# Mutations of a minibinder against a YaeF/YiiX amidase

A loop phenylalanine, lying near a helical aspartate, distinguished the site studied here. The target was a permuted papain-like amidase of the YaeF/YiiX (C92) family from Liquorilactobacillus satsumensis, and the design was a 64-residue helical minibinder.

Target sequence: MLKTGDLVFVTATADELAKTIGASTQLNKGKNNLPSYSHVGLIEVTDHGEKFVLHATSKGGCIRETLSGFKKRVAEHCDFYRLSPRYHFDPSTVLRAAYSLLGSPYNFSFAPTAPGFYCADFIYTIFPTGIFSLIPMTFGPNHTVLPFWHDYYQKLAVKIPVAEPGINPNEMLHQVEMFTVFE

Starting binder: MHPSEEKARLLLAAMKKEGFSEEAIAKAEEFLSAGEKKLEEGKNKEARALFSEQWEFYIEERKK

Predicted structure:
Amino acid sequence: MLKTGDLVFVTATADELAKTIGASTQLNKGKNNLPSYSHVGLIEVTDHGEKFVLHATSKGGCIRETLSGFKKRVAEHCDFYRLSPRYHFDPSTVLRAAYSLLGSPYNFSFAPTAPGFYCADFIYTIFPTGIFSLIPMTFGPNHTVLPFWHDYYQKLAVKIPVAEPGINPNEMLHQVEMFTVFE
Amino acid sequence: MHPSEEKARLLLAAMKKEGFSEEAIAKAEEFLSAGEKKLEEGKNKEARALFSEQWEFYIEERKK
């Protein structure tokens, strides 16, 4: 049973940006058969049992949408997770923080100094300090930058934020003990 | 502190460290202060626009 504070992760797909994020941040490859993820969002369950996803999306920025609409849009390519009880946070406080960010733009640069949020940055921001930790960002294996990112940042006219603080869905699952949950 | 304000403060700090002119720093600070005021008034959409203007100003100043 889903609860407010659960997280939804989207597997890397044929979408080139999502696929490249997965390839650039694959930390769980060959480990417990976990998929590579390219997106993360917050689950809300209302007092009436209605389910929503709050997340930063490239097309809509920070939005709240129904879980049913979300699942249809990602073609059911998502998994649900709950943080271990060892981590202490107030789901209502996390949800209020998420609501305060709705309408913010998507941060296409992934730079920590740019306005807006990307998917993992949104989740990092709304959770209490100490649960997730920022890491130096990578854009390819072995401190390289995959060709996709050179083209991407050239079009943005923004310097590639190599080693600047950030986080991604795969790193979240690496840092924090979570269990799969079913709807 | 609002997370969008935190990002705008980090940008200002980065501009100072990168050695932008006093005039550029003052302009970036004006955007930050105006955005902070809009947040205090509960005008989140207007605040976000001001922080976006700060970023756009920074990008253009970097080209110099």
């Amino acid at each position: 049973m889903l609860k407010t504070g659960d997280l939804v992760f989207v597997t890397a797909t044929a979408d080139e940006l999502a696929k490249t994020i997965g390839a650039s941040t694959q930390l769980n490859k060959g480990k417990n058969n976990l998929p590579s993820y390219s997106h993360v969002g917050l689950i809300e369950v209302t007092d009436h049992g209605e389910k929503f996803v709050l997340h930063a999306t490239s097309k809509g920025g920070c939005i709240r949408e129904t879980l049913s609409g979300f699942k249809k849009r990602v073609a059911e390519h998502c998994d649900f997770y709950r943080l271990s009880p060892r981590y202490h946070f107030d789901p209502s406080t996390v949800l209020r923080a998420a609501y305060s960010l709705l309408g913010s733009p998507y941060n296409f640069s992934f730079a920590p100094t740019a306005p807006g949020f990307y998917c993992a940055d949104f989740i990092y921001t709304i959770f209490p300090t100490g649960i997730f930790s920022l890491i130096p960002m990578t854009f390819g294996p072995n401190h390289t930058v995959l060709p996709f990112w050179h083209d991407y940042y050239q079009k943005l006219a923004v310097k590639i934020p190599v080693a600047e603080p950030g986080i991604n869905p795969n790193e979240m699952l690496h840092q924090v003990e979570m269990f799969t949950v079913f709807e | 502190m609002h997370p969008s304000e935190e990002k705008a403060r980090l940008l200002l700090a980065a501009m100072k460290k990168e050695g932008f002119s006093e005039e550029a720093i003052a302009k970036a600070e004006e955007f930050l202060s105006a955005g902070e005021k809009k947040l205090e008034e509960g005008k989140n959409k207007e605040a976000r626009a001001l922080f976006s203007e700060q970023w756009e100003f920074y990008i253009e100043e970097r080209k110099k």

All structures were computed, and every verdict on binding came from a predicted interface score, not a measurement.

In the starting model, binder helix 1 placed P3 against the target's L101, F117 and T125, K7 against F117 and D121, and L11 against T113. On helix 3, R48 met the target's G103 and S104, while W55 covered T113, A114 and P115. Residues numbered 100 or above belong to the target throughout. At each step, a script mutated the incumbent, the best design up to that point.

## Step 1: L10P

Proline replaced L10 of helix 1, which had only grazed the target's P112 and T113. The modelled interface deteriorated sharply, and leucine stayed. The variant could not be placed reliably on the target. Proline lacks a backbone amide hydrogen and probably disturbed the helix carrying K7 and L11.

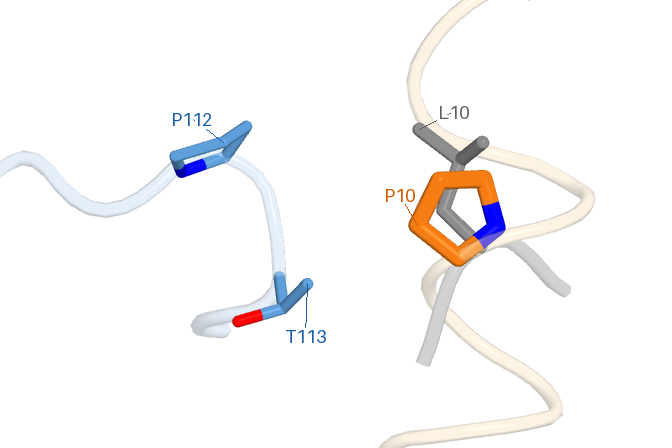
L10P beside target P112 and T113, with the old side chain in gray, the new one in orange and target residues in blue. In every panel, a dashed line is a polar contact in that particular model; the discussion ignores those that don't recur across predictions.

## Step 2: L10F

The same leucine, at the edge of P112 and T113, became phenylalanine. This variant was far inferior by the score and was dropped. No dependable binding arrangement emerged. Since phenylalanine is compatible with a helix, its rigid ring may simply have been too bulky beside the target loop.

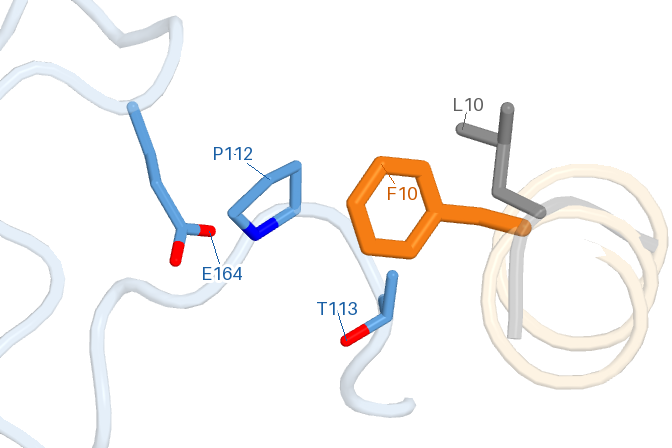
L10F laid onto the earlier design's pose, with target P112, T113 and E164.

## Step 3: I59V

On helix 3, I59 lightly touched the target's A157 and V158 and was shortened to valine. The modelled interface improved, making this the incumbent. V59 brushed L156, A157 and V158, and the binder's W55 gained packing against V158. The smaller side chain may have let the tryptophan, a helical turn away, settle closer.

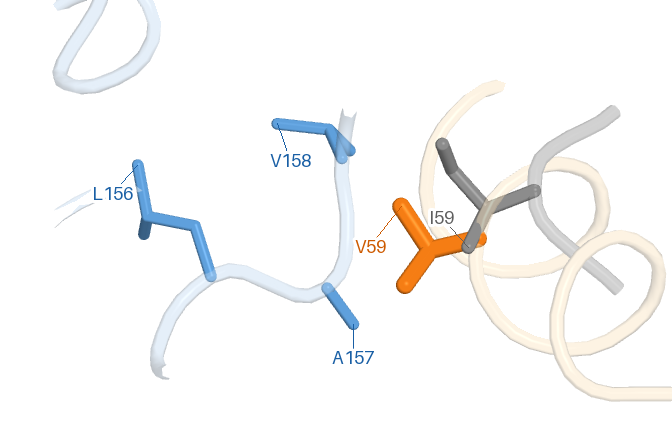
I59V with target L156, A157 and V158.

## Step 4: K7F

Phenylalanine replaced K7 of helix 1, which had rested against the target's A114 and F117 and formed a salt bridge with D121. A severe deterioration of the modelled interface followed, so lysine was retained. The prediction found no credible placement. An uncharged ring cannot pair with aspartate, and it may also have crowded the loop.

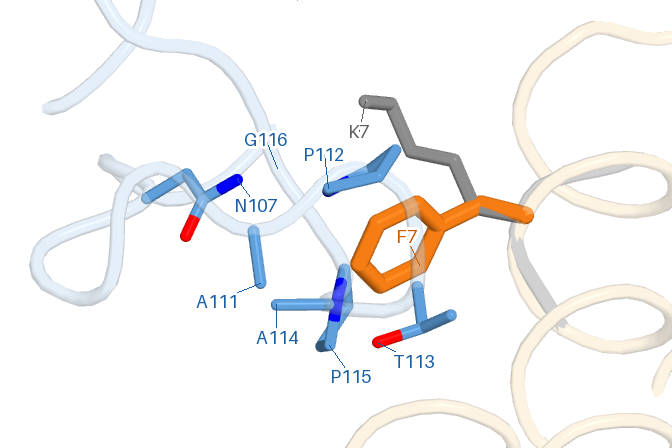
K7F superimposed on the earlier design's pose, with target N107 and A111 through G116.

## Step 5: S4E and L10A

Two helix 1 residues changed together: S4, in slight contact with the target's F117, became glutamate, and L10, bordering P112 and T113, became alanine. The result was superior by the score, and both mutations were carried forward.

E4 lay against F117 and hydrogen-bonded to S104, while A10 just reached T113. The binder's R48 exchanged its bond to the G103 backbone for bonds to the S100 backbone and to S104. A richer polar network and reduced bulk at position 10 were both plausible causes, but neither mutation was tested alone.

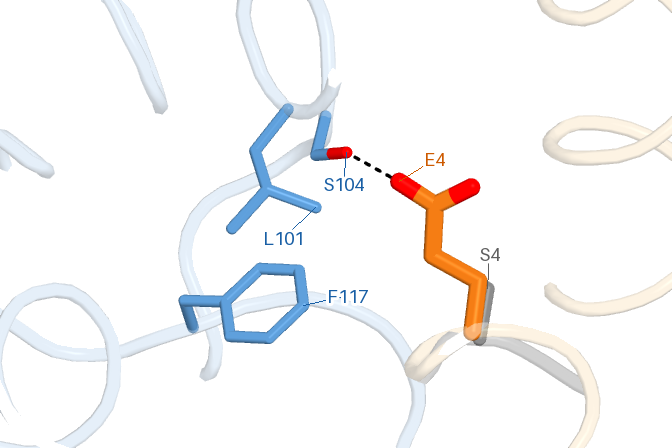
S4E with target L101, S104 and F117.

## Step 6: E4N and K63M

Asparagine replaced E4, the partner of the target's S104 and F117, and methionine replaced K63, which skimmed A157 from the end of helix 3. The modelled interface deteriorated greatly, and neither mutation was kept. The binder's position became uncertain. The shorter, neutral asparagine perhaps failed to reach S104, although an effect of K63M could not be excluded.

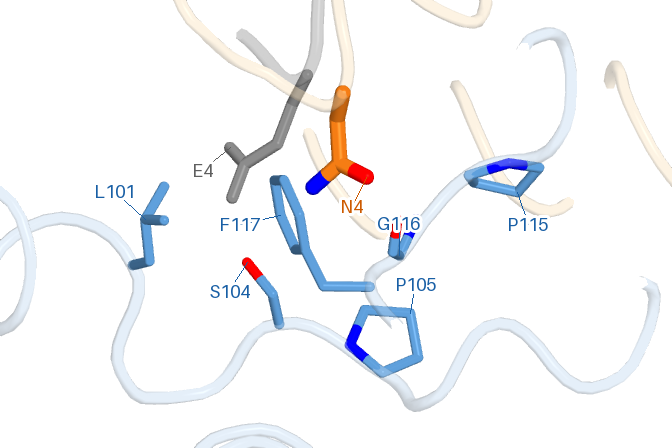
E4N laid onto the earlier design's pose, with target residues including L101, S104 and F117.

## Step 7: K7A and A10S

K7, which contacted the target's A114, F117 and D121, was cut back to alanine, while A10, near T113, became serine. By the score, the pair was much inferior, and the incumbent stood. No trustworthy complex was predicted. Removal of the D121 salt bridge would explain both this result and K7F, but serine's weaker helix preference may have contributed.

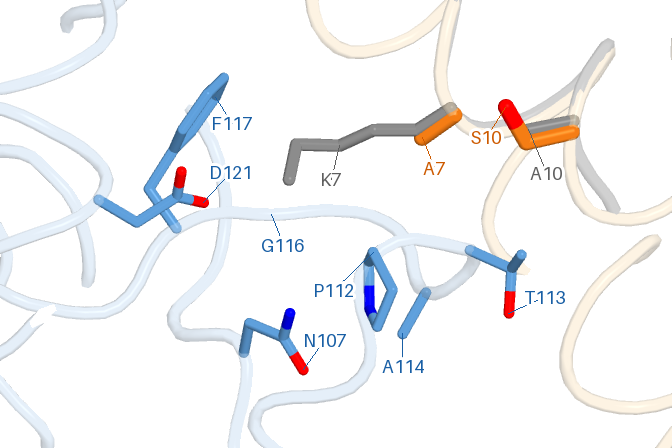
K7A and A10S overlaid on the earlier design's pose, with target residues including T113, A114, F117 and D121.

## Step 8: V59Q

Glutamine took the place of V59, which had made glancing contact with the target's L156, A157 and V158. The modelled interface improved, and Q59 entered the incumbent. It touched A157 and V158 only lightly, and the binder's K7 lost its packing against A114, so the contacts did not explain the gain. A polar, helix-favoring residue may have suited this rim position.

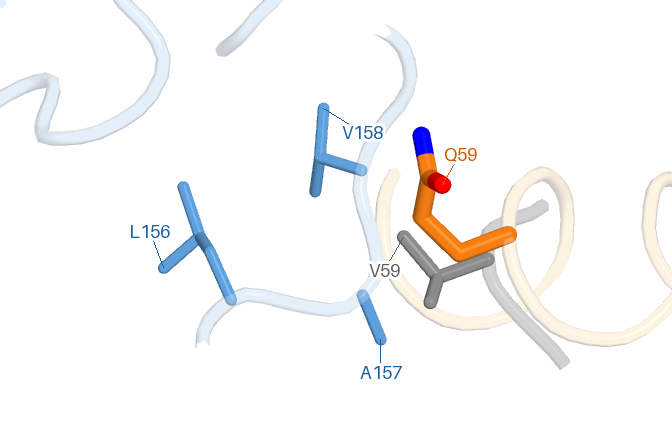
V59Q with target L156, A157 and V158.

## Step 9: K7R

K7, lying against the target's F117 and paired with D121, was exchanged for arginine. The variant was inferior by the score and was not adopted. R7 preserved both interactions and added a hydrogen bond to the G116 backbone. Keeping the charge probably made this loss milder than the others at position 7, while the broader guanidinium group may have fitted less well than lysine's amine.

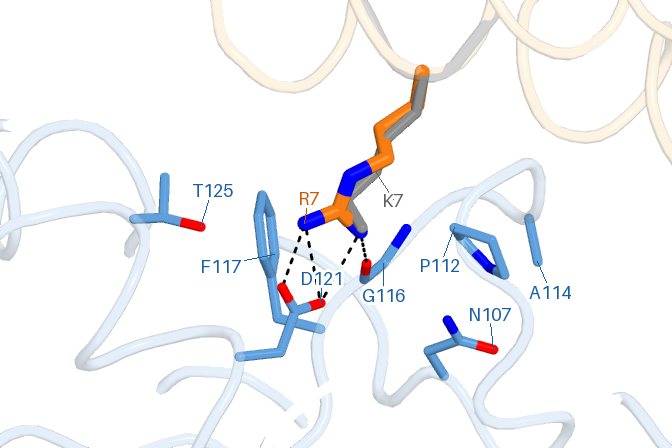
K7R with target residues including G116, F117 and D121.

## Step 10: K63R

Arginine was substituted for K63, a marginal neighbor of the target's A157. The modelled interface was essentially unchanged by the score, and the incumbent kept lysine. R63 leaned on A157 and hydrogen-bonded to its backbone. So near the chain end, these contacts may have been too peripheral to matter.

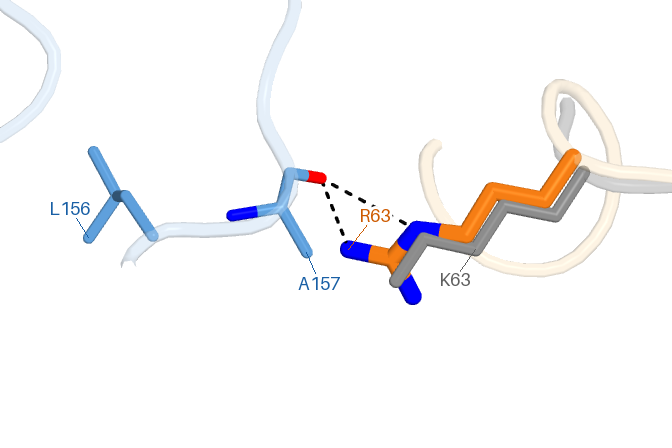
K63R with target L156 and A157.

## Step 11: R62F

In the incumbent, R62 of helix 3 donated a hydrogen bond to the target's A157 backbone. Changing it to phenylalanine made the modelled interface deteriorate markedly, and arginine remained.

F62 lay against A157, V158 and K159. The binder's Q59 gained a bond to the L156 backbone and packing against V158, and K7 recovered its contact with A114. These additions apparently could not compensate for the arginine's hydrogen bond or charge.

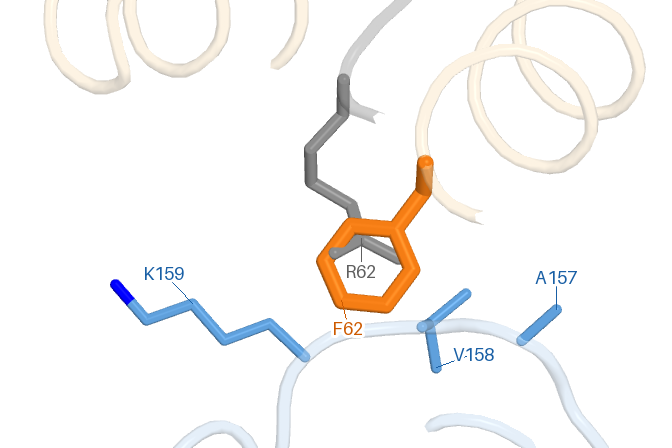
R62F with target A157, V158 and K159.

## Step 12: A10R and F51A

A10, at the fringe of the target's T113, became arginine, and F51 of helix 3, which grazed P115, became alanine. The double mutant proved far inferior by the score and was discarded. R10 pressed against T113, A51 still grazed P115, and the binder's P3 gained contact with L101, but R48 lost its bond to the S100 backbone. Either bulk at position 10 or lost internal support from F51 could have shifted the helices.

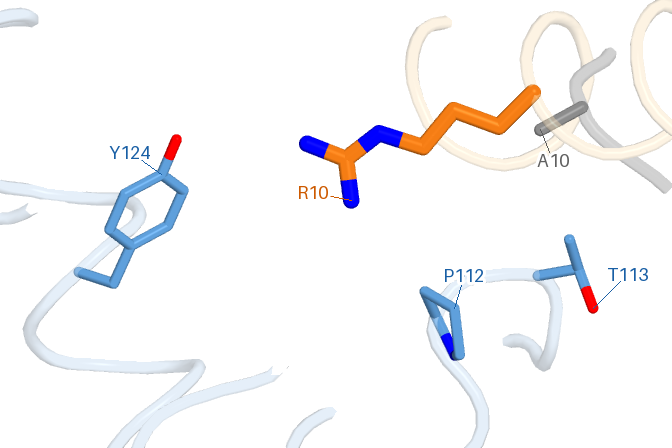
A10R with target P112, T113 and Y124.

## Step 13: R48H

Histidine replaced R48 of helix 3, which lay along the target's G103 and S104 and hydrogen-bonded to S104 and the backbones of S100 and L102. The modelled interface deteriorated steeply, leaving the incumbent in place. H48 rested on S104 and P105 without any of those bonds, although the binder's P3 and W55 picked up L101 and A111, respectively. Histidine was probably too short to reach the backbone carbonyls.

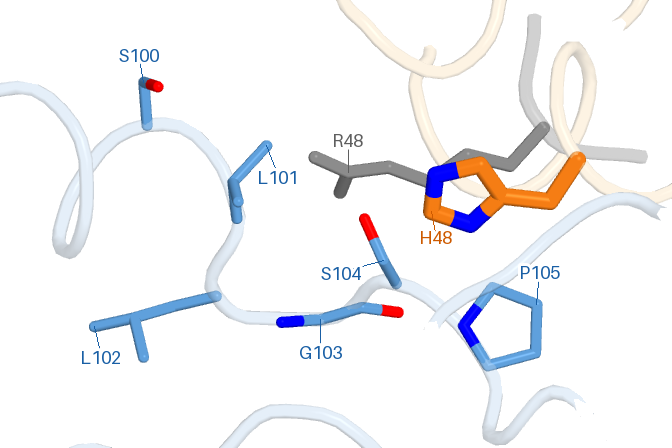
R48H with target S100 through P105.

## Step 14: E4A and Q59M

E4, which engaged the target's S104 and F117, became alanine, and Q59, loosely adjoining A157 and V158, became methionine. The combination was greatly inferior by the score and was set aside.

M59 fitted against A157 and V158, but A4 held no consistent contact, and the binder's R48 lost its bonds to S100, L102 and S104. This suggested that glutamate had helped position the arginine, though methionine's share of the outcome was not isolated.

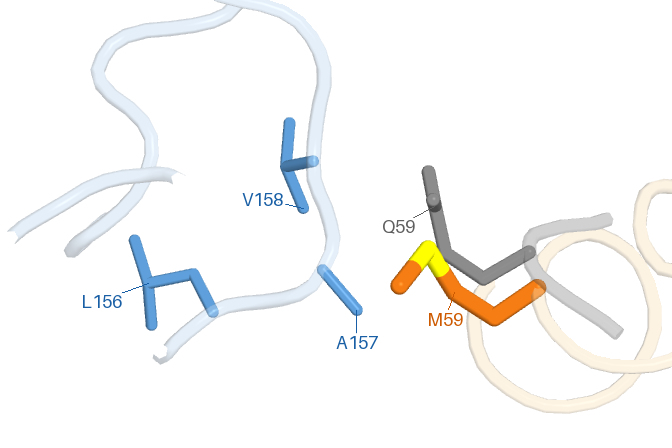
Q59M with target L156, A157 and V158.

## Step 15: W55Y

W55 of helix 3, spanning the target's T113, A114, P115 and V158, was mutated to tyrosine. The modelled interface deteriorated by a wide margin, and tryptophan stayed. Y55 retained only A114 and P115, while the binder's P3 gained L101. The smaller ring seemed unable to bridge the two target loops as the indole had.

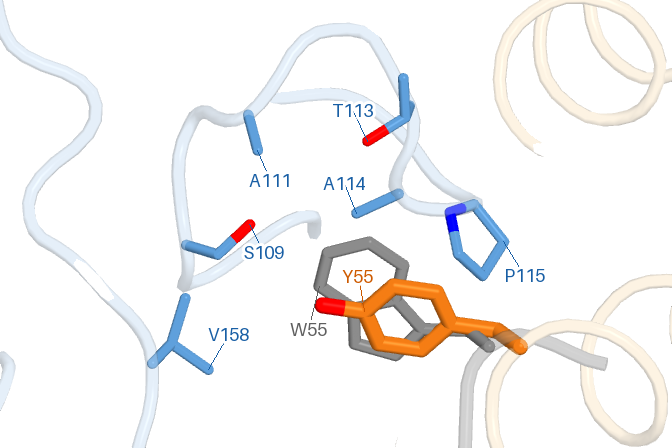
W55Y with target residues including T113, A114, P115 and V158.

## Step 16: R48Y

Tyrosine was introduced in place of R48, the hydrogen-bond partner of the target's S100, L102 and S104. This design was inferior by the score and was not kept.

Y48 covered G103, S104 and P105 and bonded to S104, but the backbone bonds disappeared. Elsewhere in the binder, H2 bonded to the S100 backbone, P3 met L101, E4 met P115, and R62 lost its bond to A157. Partial preservation of the polar network may explain why tyrosine cost less than histidine.

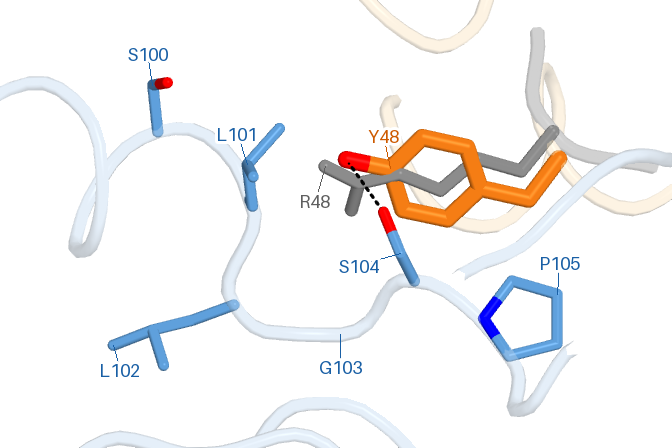
R48Y with target S100 through P105.

## Step 17: P3R and L11V

On helix 1, P3, seated against the target's F117 and T125, became arginine, and L11, against T113, became valine. The modelled interface deteriorated heavily, and both mutations were rejected.

R3 contacted F117, Y124 and T125 and formed its own salt bridge with D121, while V11 still met T113. The binder's K7 left F117 and bonded to the A114 and G116 backbones, E4 lost its bond to S104, and R48 lost its bond to L102. Competition for D121 may have displaced K7, but valine's role remained unresolved.

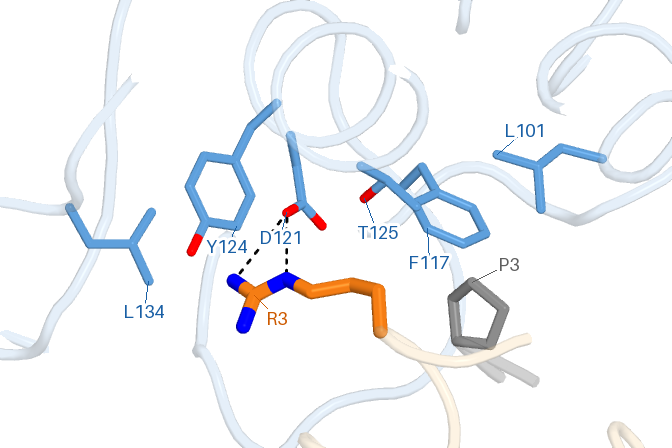
P3R with target residues including F117, D121, Y124 and T125.

## Step 18: E4W

Tryptophan replaced E4, which bonded to the target's S104 and lay against F117. By the score, the variant was far inferior, so glutamate was retained. W4 made both of those contacts and also pressed against S104, while the binder's R48 lost its hold on S104 and the L102 backbone. The large neutral ring probably pushed aside an arginine that glutamate had supported.

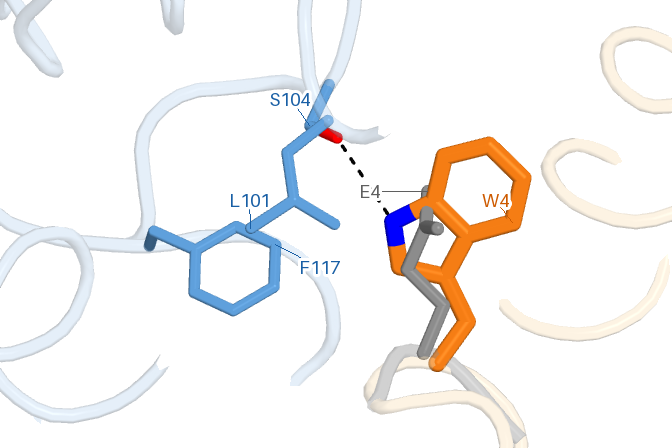
E4W with target L101, S104 and F117.

## The final design

The best design was the incumbent from step 8. It carried S4E, L10A and I59Q, the last reached by way of valine. It was far superior to the starting binder by the score, and its interface was predicted with confidence.

Final binder: MHPEEEKARALLAAMKKEGFSEEAIAKAEEFLSAGEKKLEEGKNKEARALFSEQWEFYQEERKK

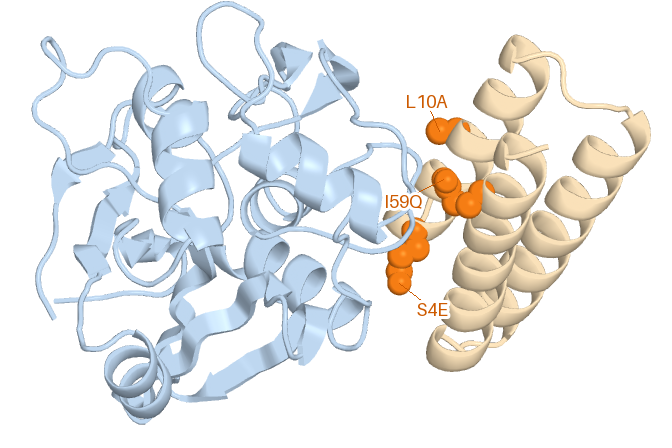
The whole final complex, with the target in pale blue, the binder in pale orange and side chains that differ from the start as orange spheres.

## What the predictions favored

On helix 1, the predictions favored P3, E4 and K7 gathered around the target's F117, with L11 against T113. Position 7 called for a slender cation to pair with D121, and lysine outperformed arginine. Glutamate at position 4 bonded to S104 and appeared to support R48.

On helix 3, position 48 called for arginine's long reach to S104 and the S100 and L102 backbones. Position 55 was best served by tryptophan, which linked T113 through P115 with V158, and position 62 by an arginine bonded to the A157 backbone. At the rim, the best design had a small alanine at 10 and a polar glutamine at 59, while 63 accepted lysine or arginine.

The models argued against proline or phenylalanine at position 10, a smaller ring at 55, and aromatic replacements for the charged residues at 4, 7, 48 and 62. Added contacts alone were a poor guide to predicted binding, especially when they came at the expense of the polar network around the target's S104.